Nanobody variants against Lactobacillus johnsonii acylphosphatase

The starting design is a 117-residue nanobody that sits across a helix of Lactobacillus johnsonii acylphosphatase, with its CDR3 loop against the neighbouring target loops. Nothing here is measured: all structures and outcomes come from a structure prediction model. Residues are numbered sequentially along each chain, without an antibody numbering scheme.

Starting design: QLQLVESGGGLVQAGGSLRLSCTASGSANVMGWFRQGPGKEREFVAYISVRSGATYYADSVKGRFTISRDNAKNTLYLQMNSLKSEDTAVYYCAAEVERGEQSEDVWGKGTRVTVSS

Target: MKTVTMRVTGLVQGVGFRWTTQMIAQELGITGTVKNNPDGSVSIVAQGDELPLEHFIKKIKASPSVAAHVDHVDLKIIPNTEKFTRFSVVY

Folding the sequences together gives this model.
Amino acid sequence: MKTVTMRVTGLVQGVGFRWTTQMIAQELGITGTVKNNPDGSVSIVAQGDELPLEHFIKKIKASPSVAAHVDHVDLKIIPNTEKFTRFSVVY
Amino acid sequence: QLQLVESGGGLVQAGGSLRLSCTASGSANVMGWFRQGPGKEREFVAYISVRSGATYYADSVKGRFTISRDNAKNTLYLQMNSLKSEDTAVYYCAAEVERGEQSEDVWGKGTRVTVSS
Repeated sequence: MKTVTMRVTGLVQGVGFRWTTQMIAQELGITGTVKNNPDGSVSIVAQGDELPLEHFIKKIKASPSVAAHVDHVDLKIIPNTEKFTRFSVVY
Repeated sequence: QLQLVESGGGLVQAGGSLRLSCTASGSANVMGWFRQGPGKEREFVAYISVRSGATYYADSVKGRFTISRDNAKNTLYLQMNSLKSEDTAVYYCAAEVERGEQSEDVWGKGTRVTVSS
């Protein structure tokens, strides 16, 4: 089990990106959070097994919906100090 | 402030159909439907991009539910066919709207759908 953070920039607010991210996470068994940042970027915390998590990351990087356009993902692996039981949109 | 008003909920027999409507008081780029069953967390059902017309569905409803929008009426629809008891829930209309450089979610009050066996 690994935990990553992703700061996603591009056309990612106002386009259903958080809703699509939650959908993909639930399909892959990924837990964590997604939130909109004040600067227009989106922050994701994703926790799961290595292979599903890799698939999740790839789907996000590829722009998960037609309306969204992902320019850059700043990804960091972080310690598993917090356990997530679901994938939630947070504020 | 954008307001969303759902209608069309009710009691329906399993195998039946129901169409939900959601009228918006203003513009949104993305609109969708979520639902919350008894004792469960709110879950995604479907959304539509207003600009592109692209649609997205949860696996549990694909092939049975259709999301659509009438741009002239500013109204979102959810056509629900082949209803099952597990579709029983309060259905919420939602929109993602821009607020400055950030966006936020706006929710309706919900409309109850009960599917009897």

Binder residues V30, F34, Y47 and A94 gather around W19 on the target helix. In CDR3, E96 hydrogen-bonds to the backbone of target G14, V15 and G16, and S103 to target Q13, G14 and N36. E96 and D105 both form salt bridges with target R18. Each design below is made from the best so far, called the working design.

In the Y47L/Y56M variant, recognition of the target is predicted to be better. L47 keeps the contact with target W19 but gives up G16 and a hydrogen bond to T20. M56 trades the tyrosine's contact with target S65 and bond to the V66 backbone for packing against T20, P64 and V66. Flexible nonpolar side chains may fit here better than rings. This becomes the working design.

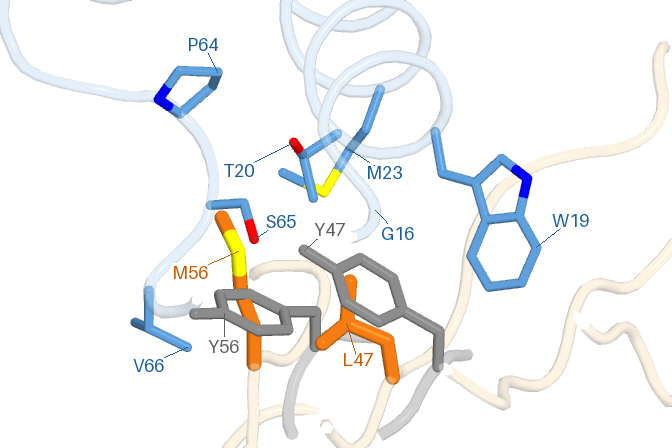
Y47L/Y56M near target W19, T20, P64 and V66, with old side chains gray, new ones orange and target residues blue. These views use one predicted model apiece and draw its polar contacts as dashes; the text goes by what most predictions agree on, which may be fewer bonds.

A94I/E96L is expected to weaken the complex greatly, and the model cannot place the binder reliably. Leucine cannot reproduce the bonds from E96 to target R18 and the loop before it, and isoleucine may crowd target W19. Either could be responsible.

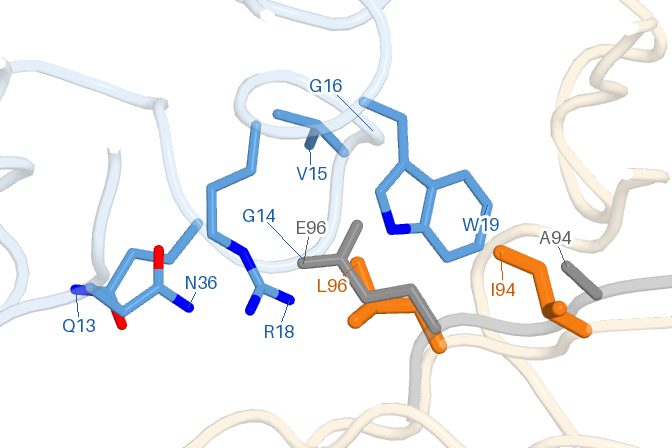
A94I/E96L beside target G14, R18 and W19.

Judged against the working design, E98L/E101K confers much improved predicted binding. Neither glutamate has much contact with the target, whereas L98 rests against target Q13 and K101 against D39. Removing two negative charges and placing a lysine by an aspartate plausibly suits this edge of the site. Both replacements are carried forward.

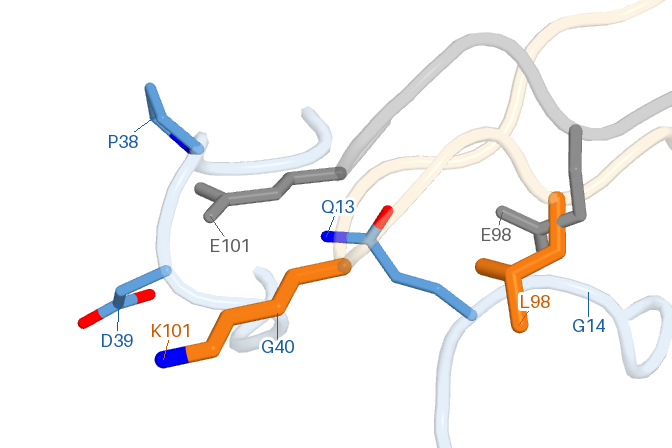
E98L/E101K with target Q13, P38 and D39.

A95I/K101R disfavors binding in the model and is not kept. Position 95 only grazes target W19 before and after, while R101 keeps the contact with target D39 and adds a hydrogen bond to its backbone. The contacts do not explain the decline.

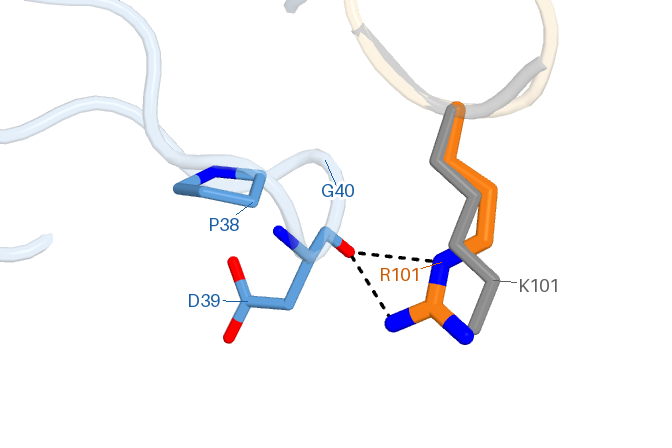
K101R next to target P38, D39 and G40.

In the M56Y/K101G variant, computed recognition is far poorer. Y56 regains its bond to the target V66 backbone but leaves P64, and G101 has no side chain to lay against target D39. Binder E96 also loses its bond to target V15. The cost cannot be divided between the two replacements.

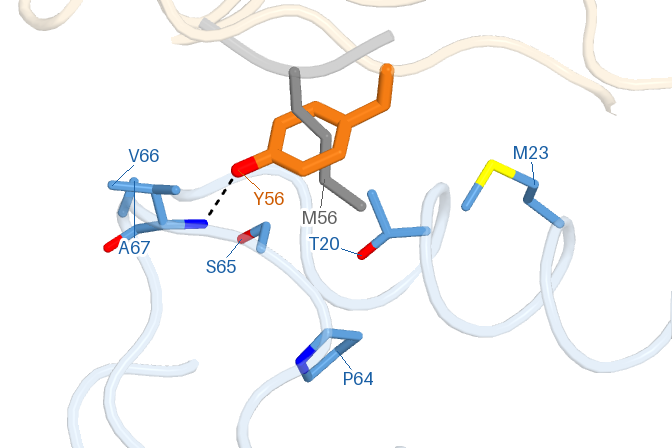
M56Y among target T20, P64, S65 and V66.

M31L/E96N is expected to leave the complex much weaker. Position 31 remains marginal to the interface. N96 still bonds to the backbone of target V15 and G16, but loses the G14 hydrogen bond and the R18 salt bridge, which suggests that the negative charge matters.

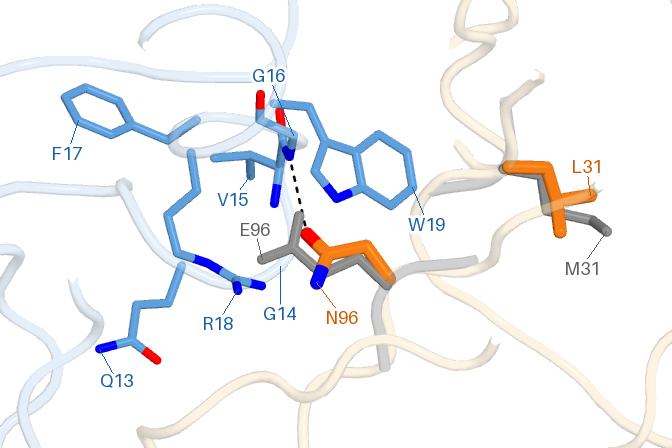
M31L/E96N with target G14, V15, G16, R18 and W19.

Compared with the working design, E96L/S103T sharply diminishes predicted binding, and no dependable arrangement of the complex emerges. Both original residues hydrogen-bond to the target loop around G14. Leucine probably leaves polar groups there unpaired, and threonine's extra methyl may add strain.

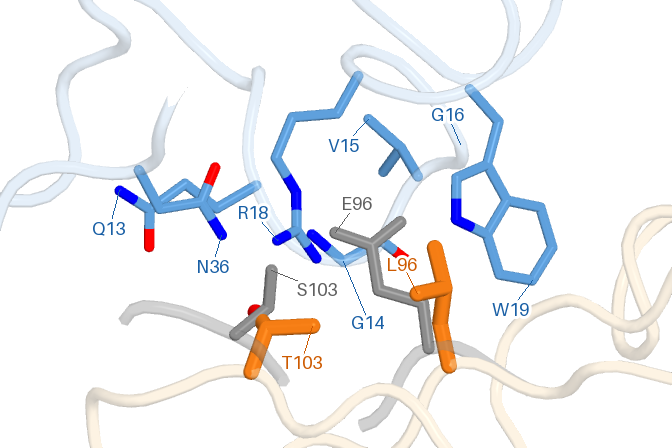
E96L/S103T near target Q13, G14, R18 and N36.

V30Q/S103N strongly disfavors modelled binding. Q30 gains a bond to the target G14 backbone but comes off W19. N103 still bonds to target N36, yet loses serine's bond to G14 and its backbone pairing with Q13 and N36. The larger side chain may hold CDR3 away from these loops.

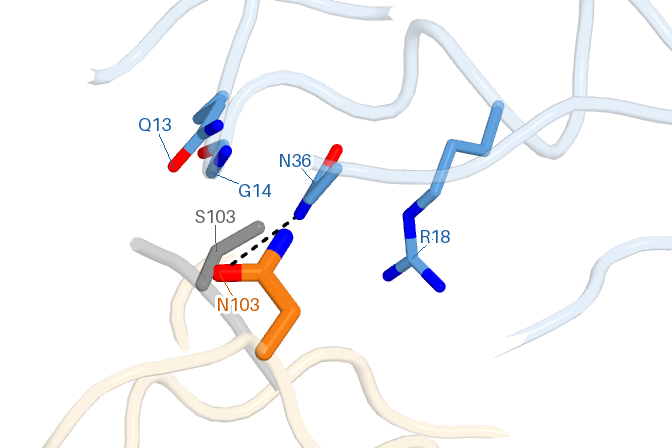
S103N with target Q13, G14, R18 and N36.

With V30T/S49I, the target is predicted to be better recognized. Threonine, about the size of valine, stays against target W19 while adding a hydrogen bond to the G14 backbone. Where S49 only brushes target A67, I49 packs against both V15 and A67, apparently filling a nonpolar gap. The working design takes on both replacements.

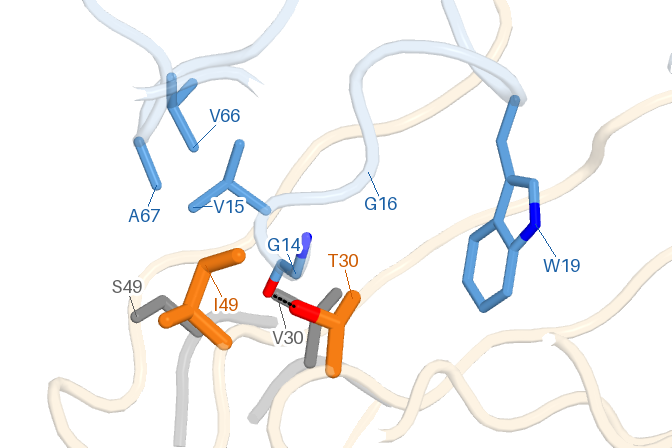
V30T/S49I beside target G14, V15, W19 and A67.

K101Y/S103D is expected to weaken the complex severely. Y101 loses the contact with target D39. D103 gains a salt bridge to target R18 but forfeits the G14 bond and the backbone bonds to Q13 and N36, while binder Q102 slips off target N37 and P38. The new charge pair seems a poor exchange for that close fit.

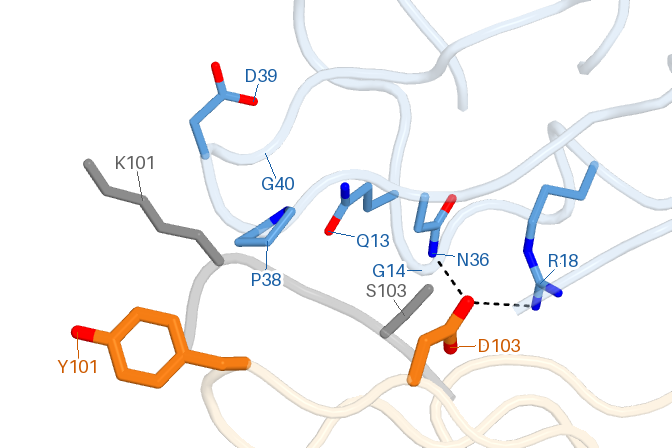
K101Y/S103D near target R18, N36, P38 and D39.

Relative to the working design, K101D/D105N confers far lower predicted binding, with no trustworthy placement of the binder. Aspartate at 101 would bring a like charge toward target D39, and asparagine at 105 cannot keep the salt bridge to target R18. Both plausibly spoil the charge match.

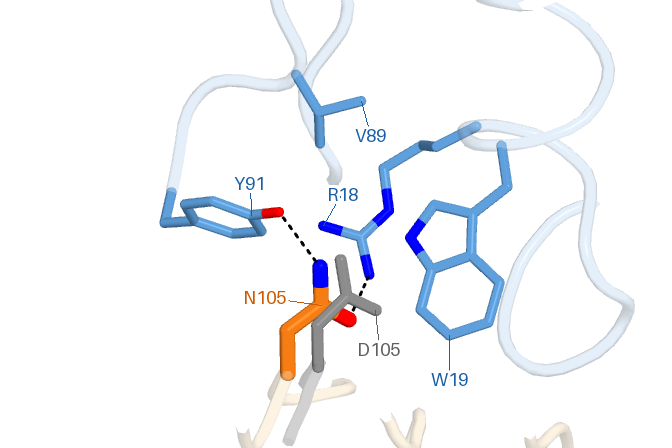
D105N with target R18, W19 and Y91.

I49L/E96T heavily disfavors computed binding. L49 touches target V15 and A67 just as isoleucine does. T96, however, makes only a hydrogen bond to target R18 in place of glutamate's salt bridge, backbone bonds and packing, so it is the likelier cause, though it is not tested alone.

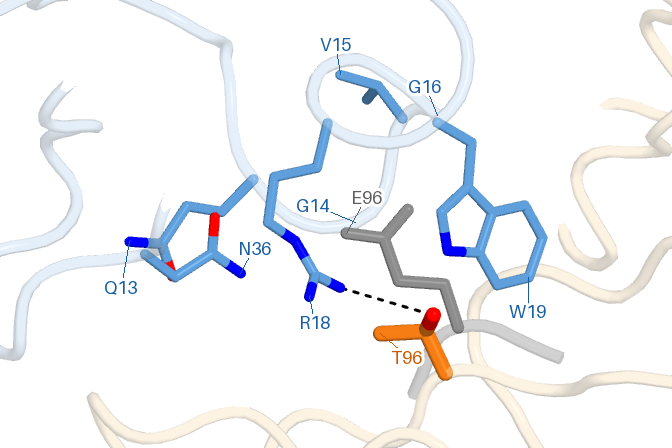
E96T beside target G14, V15, G16 and R18.

In the G32L/L98W variant, predicted recognition is poorer. L32 now presses on target W19, and W98 extends from target Q13 to L11 and G14, also bonding to the Q13 backbone. Meanwhile binder T30 and L47 lose target W19, and binder N29 loses G14. The added bulk appears to displace existing contacts.

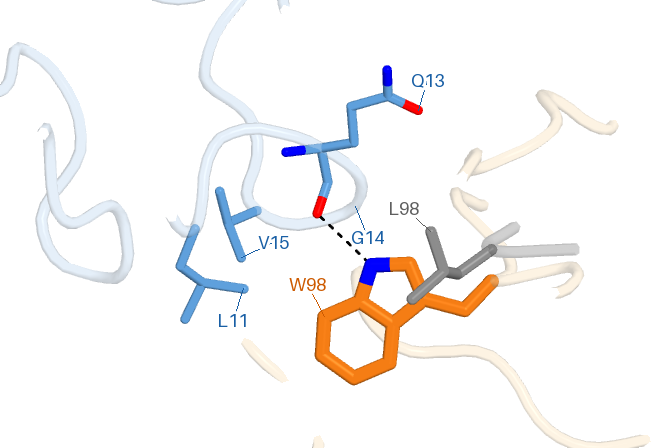
L98W near target L11, Q13 and G14.

K101D/S103H is expected to weaken the complex. D101 has no lasting contact with the target, possibly because target D39 repels it. H103 leans on target N36 but makes none of serine's hydrogen bonds, and binder Q102 again leaves target N37 and P38.

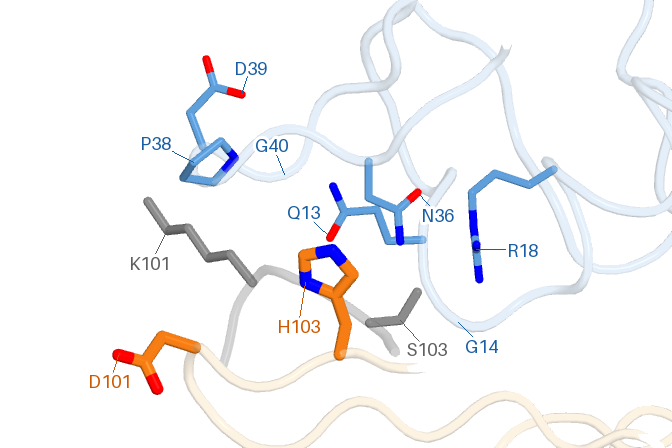
K101D/S103H with target Q13, N36, P38 and D39.

Judged against the working design, M56K/S103T confers diminished binding in the model. K56 keeps target T20 but loses the nonpolar P64 and V66. T103 retains a hydrogen bond to target N36 without the backbone pairing or the G14 bond, hinting that even one added methyl is hard to accommodate.

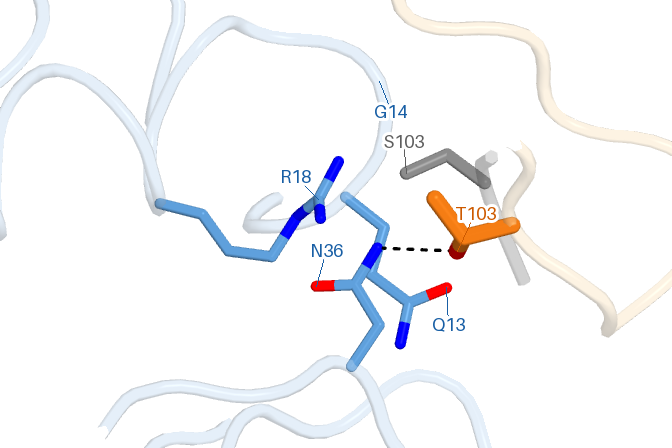
S103T among target Q13, G14, R18 and N36.

L47Y/M56Y, which restores both starting tyrosines, strongly disfavors predicted binding. Y47 adds hydrogen bonds to target S65 and the V15 backbone, but Y56 shifts from P64 and V66 to M23, and binder D105 loses its hold on target W19. The leucine and methionine pair again seems the better fit, despite the bonds that tyrosine offers.

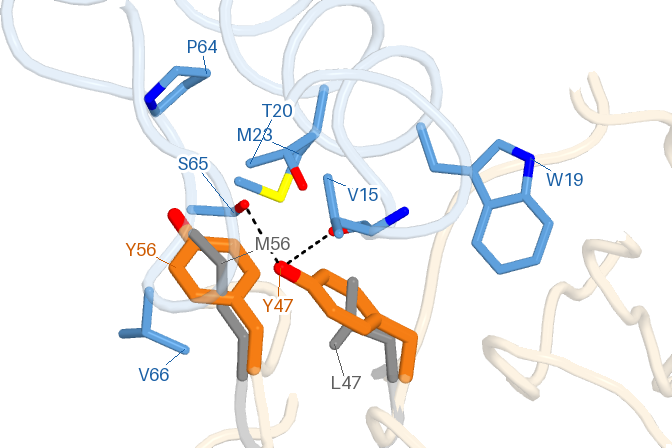
L47Y/M56Y near target W19, M23, P64, S65 and V66.

For A94W/D105Y, modelled recognition is far poorer, and the binder's position is too uncertain to read contacts from. Tryptophan probably overfills the space where A94 meets target W19, while tyrosine removes the charge that pairs D105 with target R18.

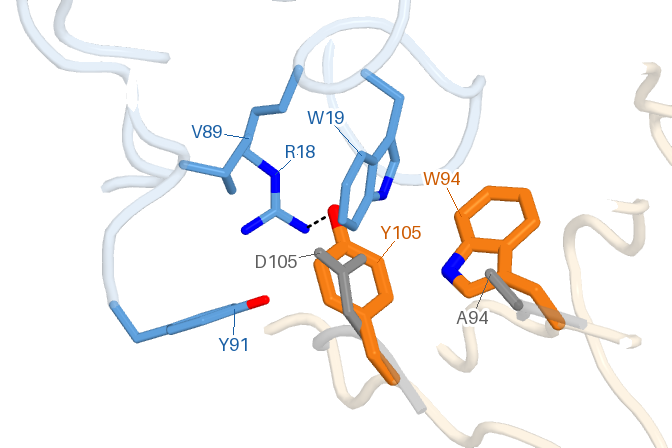
A94W/D105Y beside target R18, W19 and Y91.

N29D/E96D is expected to leave the strength of the complex about the same. D29 touches target G14 as asparagine does. D96 loses the hydrogen bond to G14 but keeps those to target V15 and G16, along with the R18 salt bridge, which supports the idea that this position needs a carboxylate. The working design stays as it is.

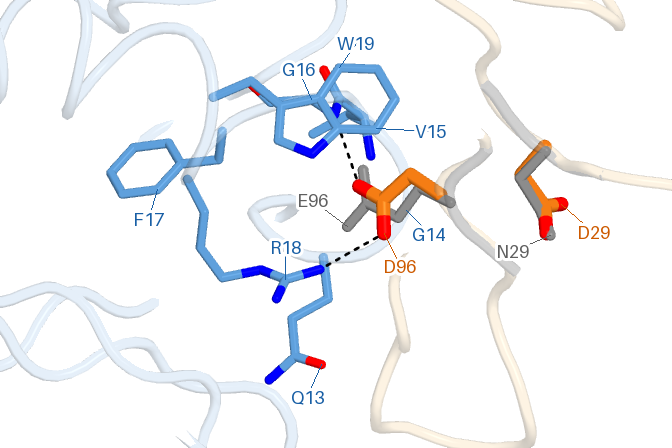
N29D/E96D with target G14, V15, G16 and R18.

The best design overall is V30T/Y47L/S49I/Y56M/E98L/E101K. Its interface is modelled with confidence, and it is predicted to bind far better than the starting design.

Final sequence: QLQLVESGGGLVQAGGSLRLSCTASGSANTMGWFRQGPGKEREFVALIIVRSGATMYADSVKGRFTISRDNAKNTLYLQMNSLKSEDTAVYYCAAEVLRGKQSEDVWGKGTRVTVSS

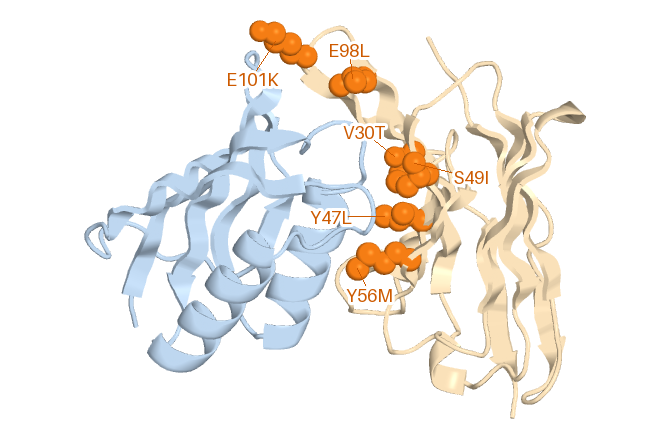
The whole final complex, with the target pale blue, the binder pale orange and side chains that differ from the start as orange spheres.

The predictions favor a binder with a polar core in CDR3: an acidic residue at 96 facing target R18 and the backbone from G14 to G16, a small serine at 103 that lets the main chain pair with target Q13 and N36, and aspartate at 105 against target R18, W19 and Y91. Since the replacements come in pairs, these individual roles are inferences.

Around that core, they favor modest side chains by target W19 (T30, L47 and A94, alongside F34), aliphatic packing from I49 onto target V15 and A67, and a flexible M56 on target T20, P64 and V66. At the edge, L98 suits target Q13 and K101 suits target D39. They disfavor designs that remove the charge at 96 or 105, enlarge 103, replace the lysine at 101, return tyrosines to 47 and 56, or crowd target W19, even when the replacement brings a new hydrogen bond or salt bridge.